Student: The target is an ABM domain-containing protein from Sistotremastrum: MSASPKKIGGRFTLVAKIIAKAGKEQDVAKYLNAVRLSAISDKEPNCYTYRVNQFQNTFVIFEEYENPEALKFHSQQPDFQAWSKQIPNLVEGTPEVHFFKEQTSKL

The starting minibinder is: DPYQNPNLSPAEQAALLKRVKRVIKRLKRSAAKNAGKPANRKVFLFLARKLSGLSKELKAARAAGDKEAIRKTVQSILFEMLLAHMFLPDDD

Predicted starting complex, target first:
Amino acid sequence: MSASPKKIGGRFTLVAKIIAKAGKEQDVAKYLNAVRLSAISDKEPNCYTYRVNQFQNTFVIFEEYENPEALKFHSQQPDFQAWSKQIPNLVEGTPEVHFFKEQTSKL
Amino acid sequence: DPYQNPNLSPAEQAALLKRVKRVIKRLKRSAAKNAGKPANRKVFLFLARKLSGLSKELKAARAAGDKEAIRKTVQSILFEMLLAHMFLPDDD
């Protein structure tokens, strides 16, 4: 079972996996790039990482936030909302999302 | 993908509408509990309004027998439900 996002306090990373419908890969890339540019801008000071990775019609996004409030704020941005509205047209199923704490070591 | 299929039967669509109704109530409760945190309150109320609109849209699509509108609206509901579950506290 996926880790619950409600249990994460403080800084965390998020991995999202998205499968574009056949022939919609460029449209998905365009919308996700707009989301990425907003996320890495001064509009979202508590989003520390937003990297969109693509292989064929599979997209994997690596994200890092200061806290859950930053993710909520991210979800309210105009580019995120525009992307979310297009999901039924562009994406198979729903995005798969997983939450992590970054491993750090002094070894 | 058979594991994330928005092609729900009429019975499954009705069950989804009932589940959306419960999630909307939870979102409104969470908004009330976050009176001292306006940004959180705003997110919960926004999601409740969006799910309410999508619920009405699904009911209309079902009444029209519009299979593609049903599929697209169900997919939108499932995504907004994912966001709601990400942000809502655990149930009491």

All structures and outcomes here are model predictions, not experimental findings.

With threonine in place of the binder's Glu80, is binding worse than at the start?

Tutor: Yes, it is predicted to be worse. Glu80, in helix 3, only grazes target Ser84, yet the variant has no reliable bound pose. That slight contact doesn't explain the loss.

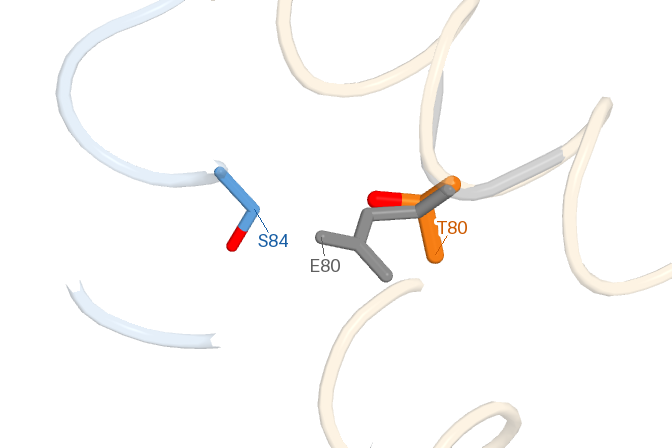
Threonine (orange) in place of Glu80 (gray), with target Ser84 (blue). In every panel, a dashed line is a polar contact in that particular model; the discussion ignores those that don't recur across predictions.

Student: What follows from tyrosine in place of Asn40 and aspartate in place of Glu80?

Tutor: Decline, as modelled. Asn40, in helix 2, skims target Glu69 and Lys72, and the variant cannot be placed confidently. Either the bulkier ring or the shorter acid could be responsible.

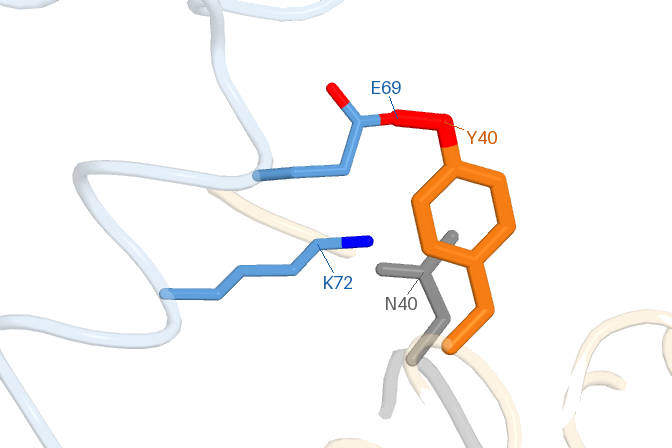
Tyrosine in place of Asn40, with target Glu69 and Lys72.

Student: Is binding predicted to strengthen with phenylalanine in place of Gln4 and isoleucine in place of Phe79?

Tutor: No, it appears weaker. Loop residue Gln4 brushes target Gly93 and Thr94, while Phe79, in helix 3, nestles among target Phe80, Ser84, Ile87 and Pro95. The pose becomes uncertain, possibly because isoleucine fills that patch poorly, though neither substitution is isolated.

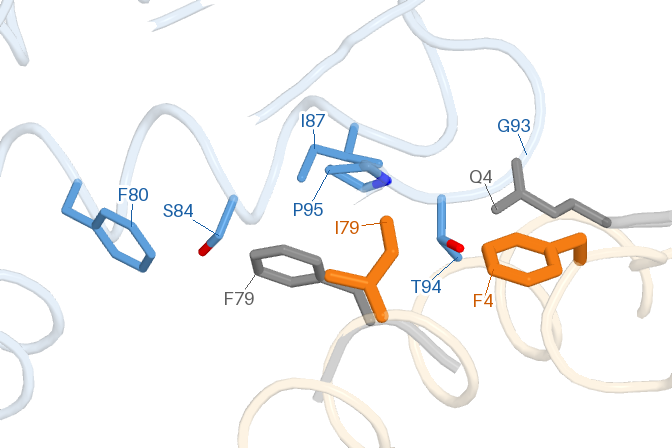
Isoleucine in place of Phe79 and phenylalanine in place of Gln4, overlaid on the earlier pose, with target Phe80, Ile87, Gly93 and Thr94.

Student: Does tyrosine in place of Phe79 make a stronger binder or a weaker one?

Tutor: A weaker one, by prediction, with no dependable pose. Tyrosine adds only a hydroxyl, which suggests that the largely nonpolar patch around target Phe80 and Ile87 lacks room or a partner for it.

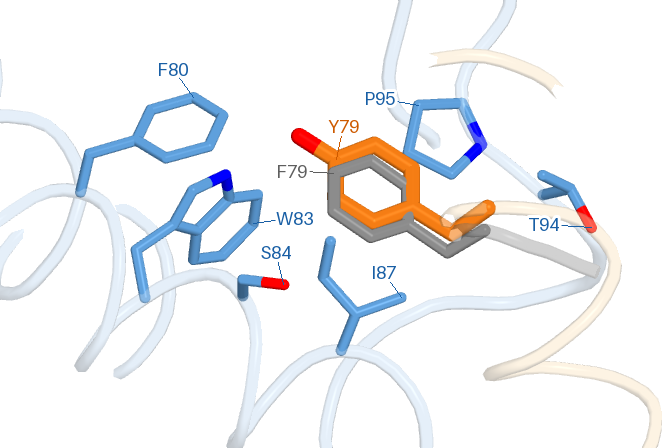
Tyrosine in place of Phe79, with target Phe80, Ser84, Ile87 and Pro95.

Student: Does tyrosine in place of Asn40, with lysine in place of Phe87, outperform the parent sequence?

Tutor: No, it is predicted to underperform. Phe87, in helix 3, rests against target Leu71, Lys72 and Ser75, and the variant finds no convincing fit. Lysine might repel target Lys72, but Tyr40 could also contribute.

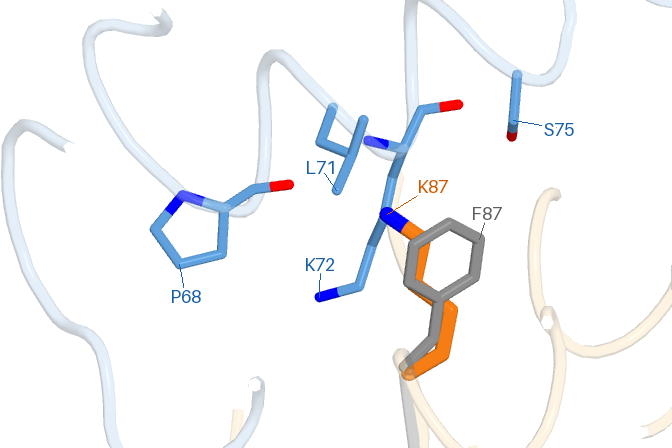
Lysine in place of Phe87, overlaid on the earlier pose, with target Leu71, Lys72 and Ser75.

Student: Is binding worse with tyrosine in place of Phe46 and methionine in place of Pro89?

Tutor: Yes, worse in the model. Phe46, in helix 2, lies against target Gln76 and Gln81, and loop residue Pro89 just reaches target Lys6. The new pose is unreliable, and either the added hydroxyl or a looser loop might matter.

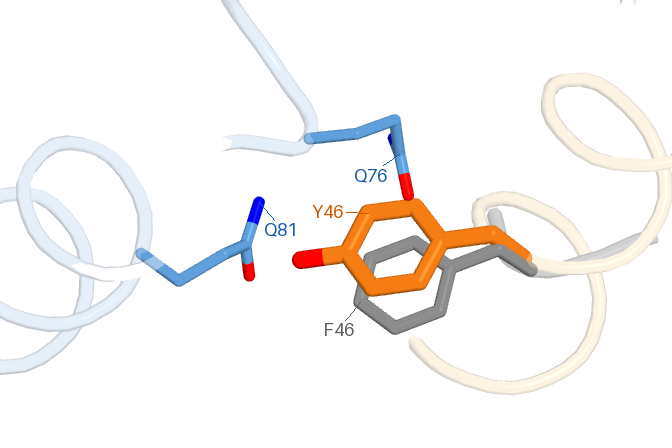
Tyrosine in place of Phe46, overlaid on the earlier pose, with target Gln76 and Gln81.

Student: Give me a verdict on threonine in place of Phe79.

Tutor: Decline, in predicted binding. No trustworthy pose emerges. Small, polar threonine probably cannot cover target Phe80, Ile87 and Pro95 as the ring does.

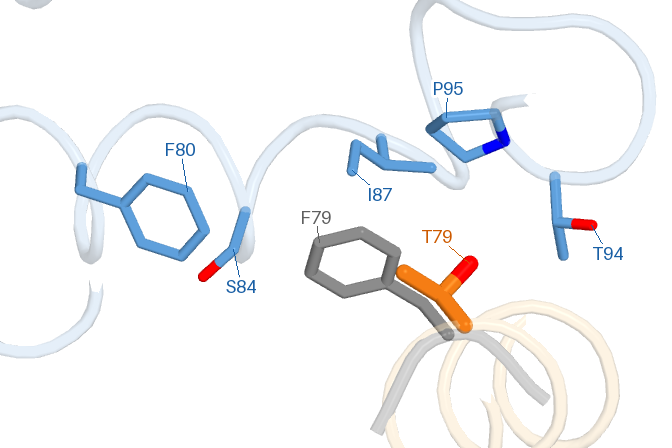
Threonine in place of Phe79, overlaid on the earlier pose, with target Phe80, Ile87 and Pro95.

Student: Is tyrosine in place of Phe87 expected to strengthen binding?

Tutor: No, it appears to weaken it, and the binder's placement becomes doubtful. The hydroxyl may be hard to accommodate where phenylalanine meets target Leu71, Lys72 and Ser75. The starting design remains the parent sequence.

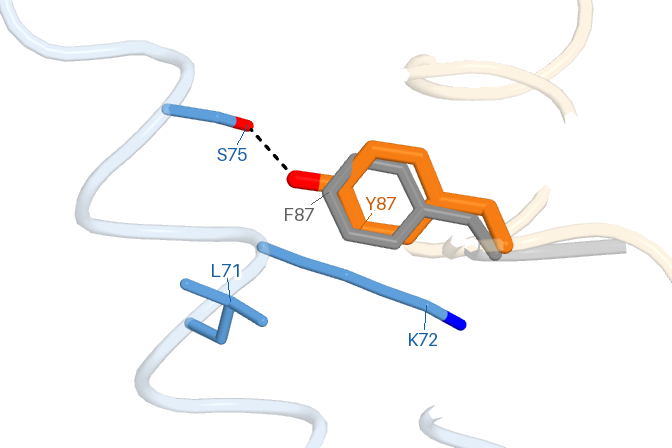
Tyrosine in place of Phe87, with target Leu71, Lys72 and Ser75.

Student: Which describes arginine in place of Gln4, stronger or weaker?

Tutor: Far stronger, by prediction, so Arg4 joins the parent sequence. Like glutamine, it only brushes target Gly93 and Thr94, so the contacts leave the gain unexplained. The added positive charge might act at a distance or within the binder.

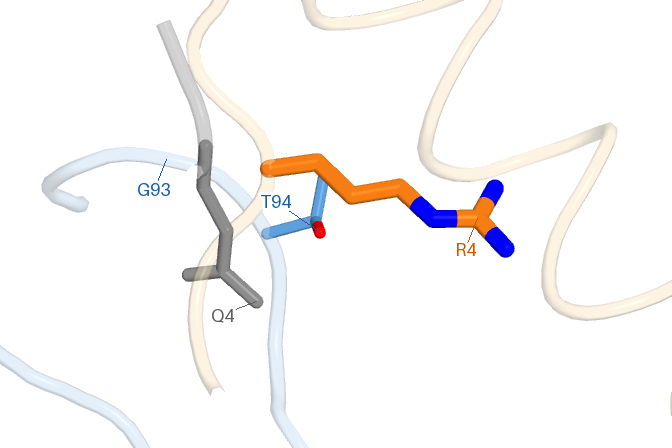
Arginine in place of Gln4, with target Gly93 and Thr94.

Student: Does glutamine in place of Arg71, with histidine in place of Phe79, outperform this new parent sequence?

Tutor: No, its computed binding is far poorer, with no settled pose. Arg71, in helix 3, sits near the like charge of target Lys21 but hydrogen-bonds to the backbone of target Pro88. Any relief from repulsion seems outweighed, perhaps by losing that bond or by the more polar ring at 79.

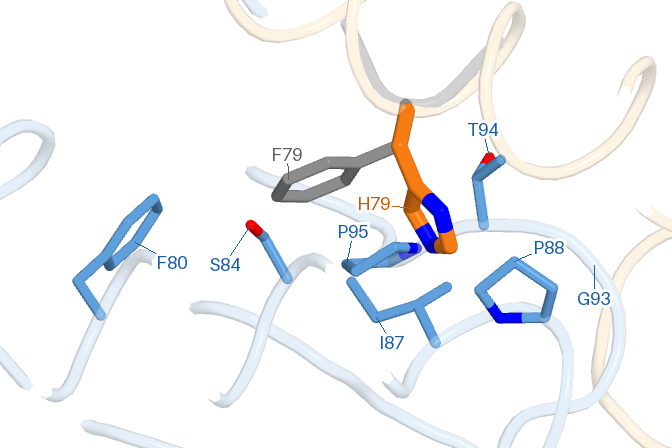
Histidine in place of Phe79, overlaid on the earlier pose, with target Phe80, Ile87 and Pro95.

Student: Is binding worse with tyrosine in place of Phe79 and histidine in place of Leu83?

Tutor: Yes, far worse, as predicted by the model. Both original helix 3 residues press against target Phe80, and the variant lacks a credible pose. Polar groups probably suit that ring poorly, although this step doesn't isolate His83.

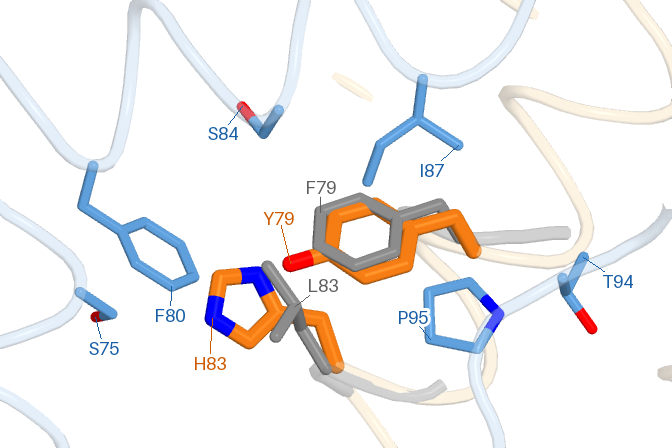
Tyrosine in place of Phe79 and histidine in place of Leu83, with target Ser75, Phe80 and Ile87.

Student: Sum up histidine in place of Tyr3.

Tutor: Decline, and the predicted drop is large. Tyr3, in the opening loop, hardly meets target Thr94, so its contacts don't account for the pose becoming uncertain. It may help organize the loop.

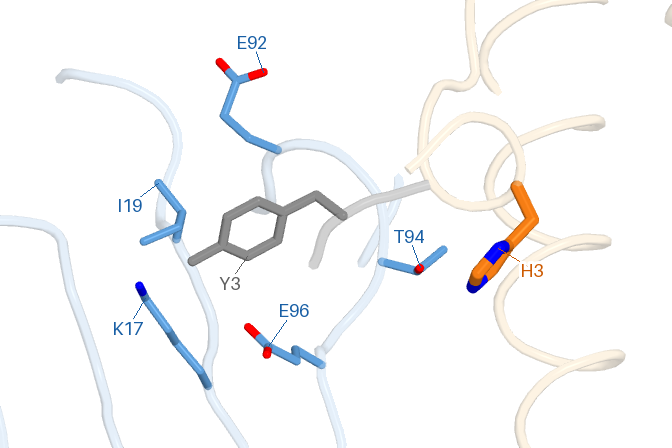
Histidine in place of Tyr3, overlaid on the earlier pose, with target Ile19, Glu92 and Thr94.

Student: Is alanine in place of Val43 predicted to bind more strongly?

Tutor: Yes, it appears to, and Ala43 is carried forward. In helix 2, valine contacts target Lys72 and Gln76, whereas alanine keeps only Lys72. The smaller side chain may let the helix sit more comfortably, and alanine also favors helices more than valine does.

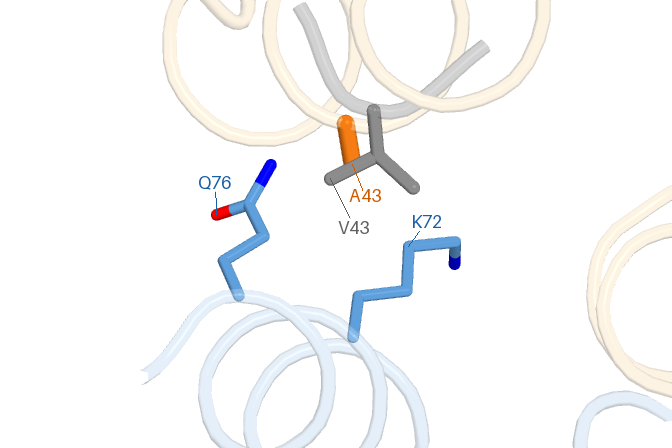
Alanine in place of Val43, with target Lys72 and Gln76.

Student: Stronger or weaker with glutamate in place of Asp1?

Tutor: Neither; predicted binding is equivalent, so the parent sequence stays. Aspartate, at the binder's tip, grazes target Met1, and glutamate makes no lasting contact, so little seems at stake.

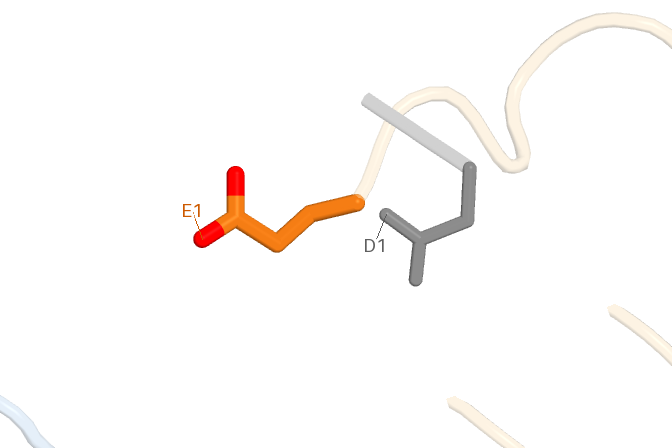
Glutamate in place of Asp1, with the old binder overlaid on the new pose and no target residue near enough to draw.

Student: Does isoleucine in place of Phe87 outperform the parent sequence?

Tutor: No, it underperforms in the model. Isoleucine keeps target Lys72 but loses Leu71 and Ser75. Binder Asn40, Leu83 and Met86 gain contacts with target Lys72, Ser75 and Val97, respectively, but these apparently cannot replace the ring's broad coverage.

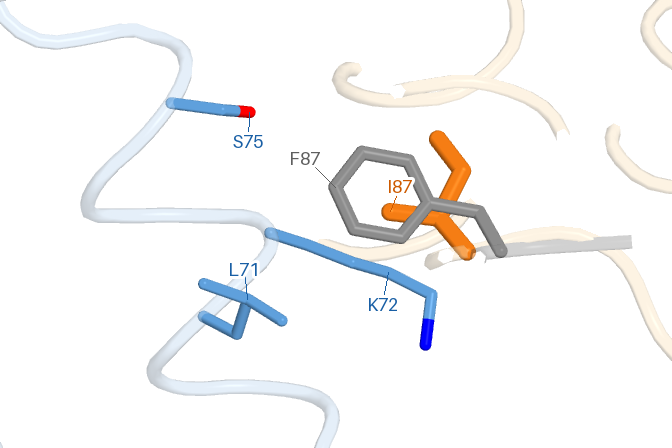
Isoleucine in place of Phe87, with target Leu71, Lys72 and Ser75.

Student: Is histidine in place of Phe46 worse for binding?

Tutor: No, the predictions are comparable, and Phe46 stays. In this parent sequence it leans on target Gln81. Histidine contacts both Gln81 and Gln76 and hydrogen-bonds to the latter, while binder Asn40 gains contact with target Lys72. The new bond may only repay the cost of taking polar groups out of water.

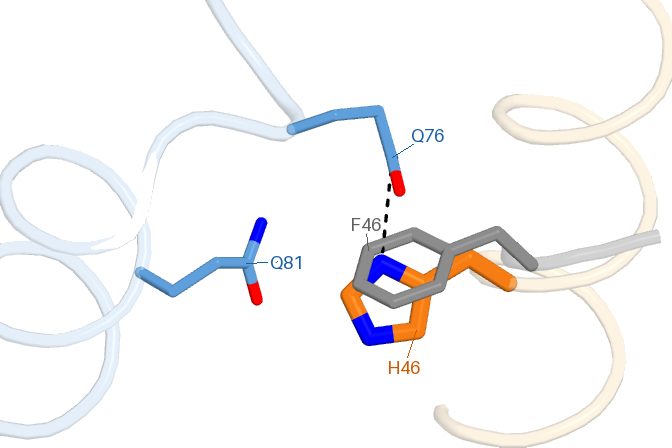
Histidine in place of Phe46, with target Gln76 and Gln81.

Student: What verdict fits threonine in place of Asp1 with glutamine in place of Leu78?

Tutor: Improvement, in predicted binding, and both are kept. Thr1 loses the faint contact with target Met1, and Gln78, in helix 3, skims target Thr94 just as leucine does. The contacts don't explain the gain, and neither substitution can take sole credit.

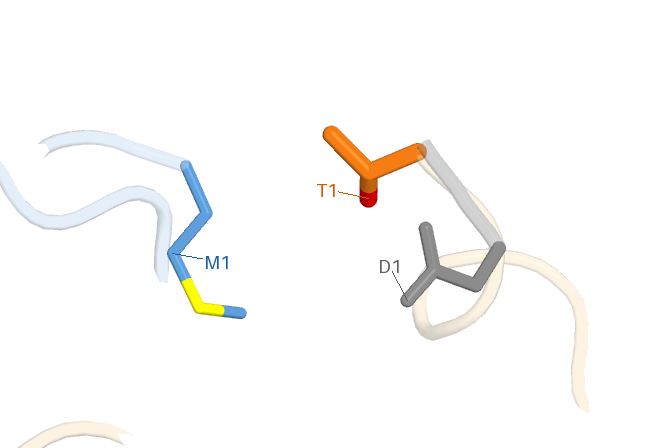
Threonine in place of Asp1, with target Met1 and the old binder overlaid on the new pose.

Student: Which design is best overall?

Tutor: The one carrying Thr1, Arg4, Ala43 and Gln78, predicted to bind far better than the start, with a confidently modelled interface: TPYRNPNLSPAEQAALLKRVKRVIKRLKRSAAKNAGKPANRKAFLFLARKLSGLSKELKAARAAGDKEAIRKTVQSIQFEMLLAHMFLPDDD

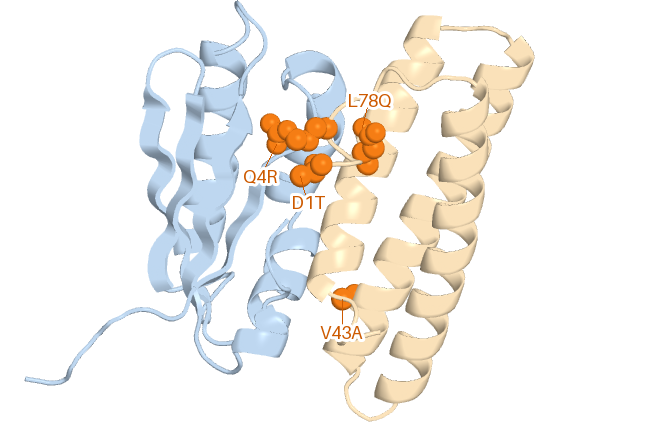
The final complex, with the target pale blue, the binder pale orange and the changed side chains as orange spheres.

Student: What does this target want from a binder?

Tutor: The predictions favor a nonpolar face on binder helix 3: Phe79 against target Phe80, Ile87 and Pro95, and Phe87 against target Leu71, Lys72 and Ser75. Binder Leu82, Leu83 and Met86 extend that face onto target Pro95, Phe80, Leu71 and Phe99.

Around it they favor polar side chains that hydrogen-bond. Binder Asn40 reaches target Glu69, binder Lys50 reaches target Gln81 and Ser84, and binder Lys72 reaches target Asn89. The target backbone engages binder Arg71 at Pro88, and binder Gln75 at Val91 and Gly93.

Elsewhere on the binder, they favor small alanine at 43 and accept phenylalanine or histidine at 46. They also prefer Tyr3, Arg4, Glu80 and the pairing of Thr1 with Gln78, despite little direct contact. They disfavor trading Phe79 or Phe87 for smaller or more polar residues, even one as similar as tyrosine.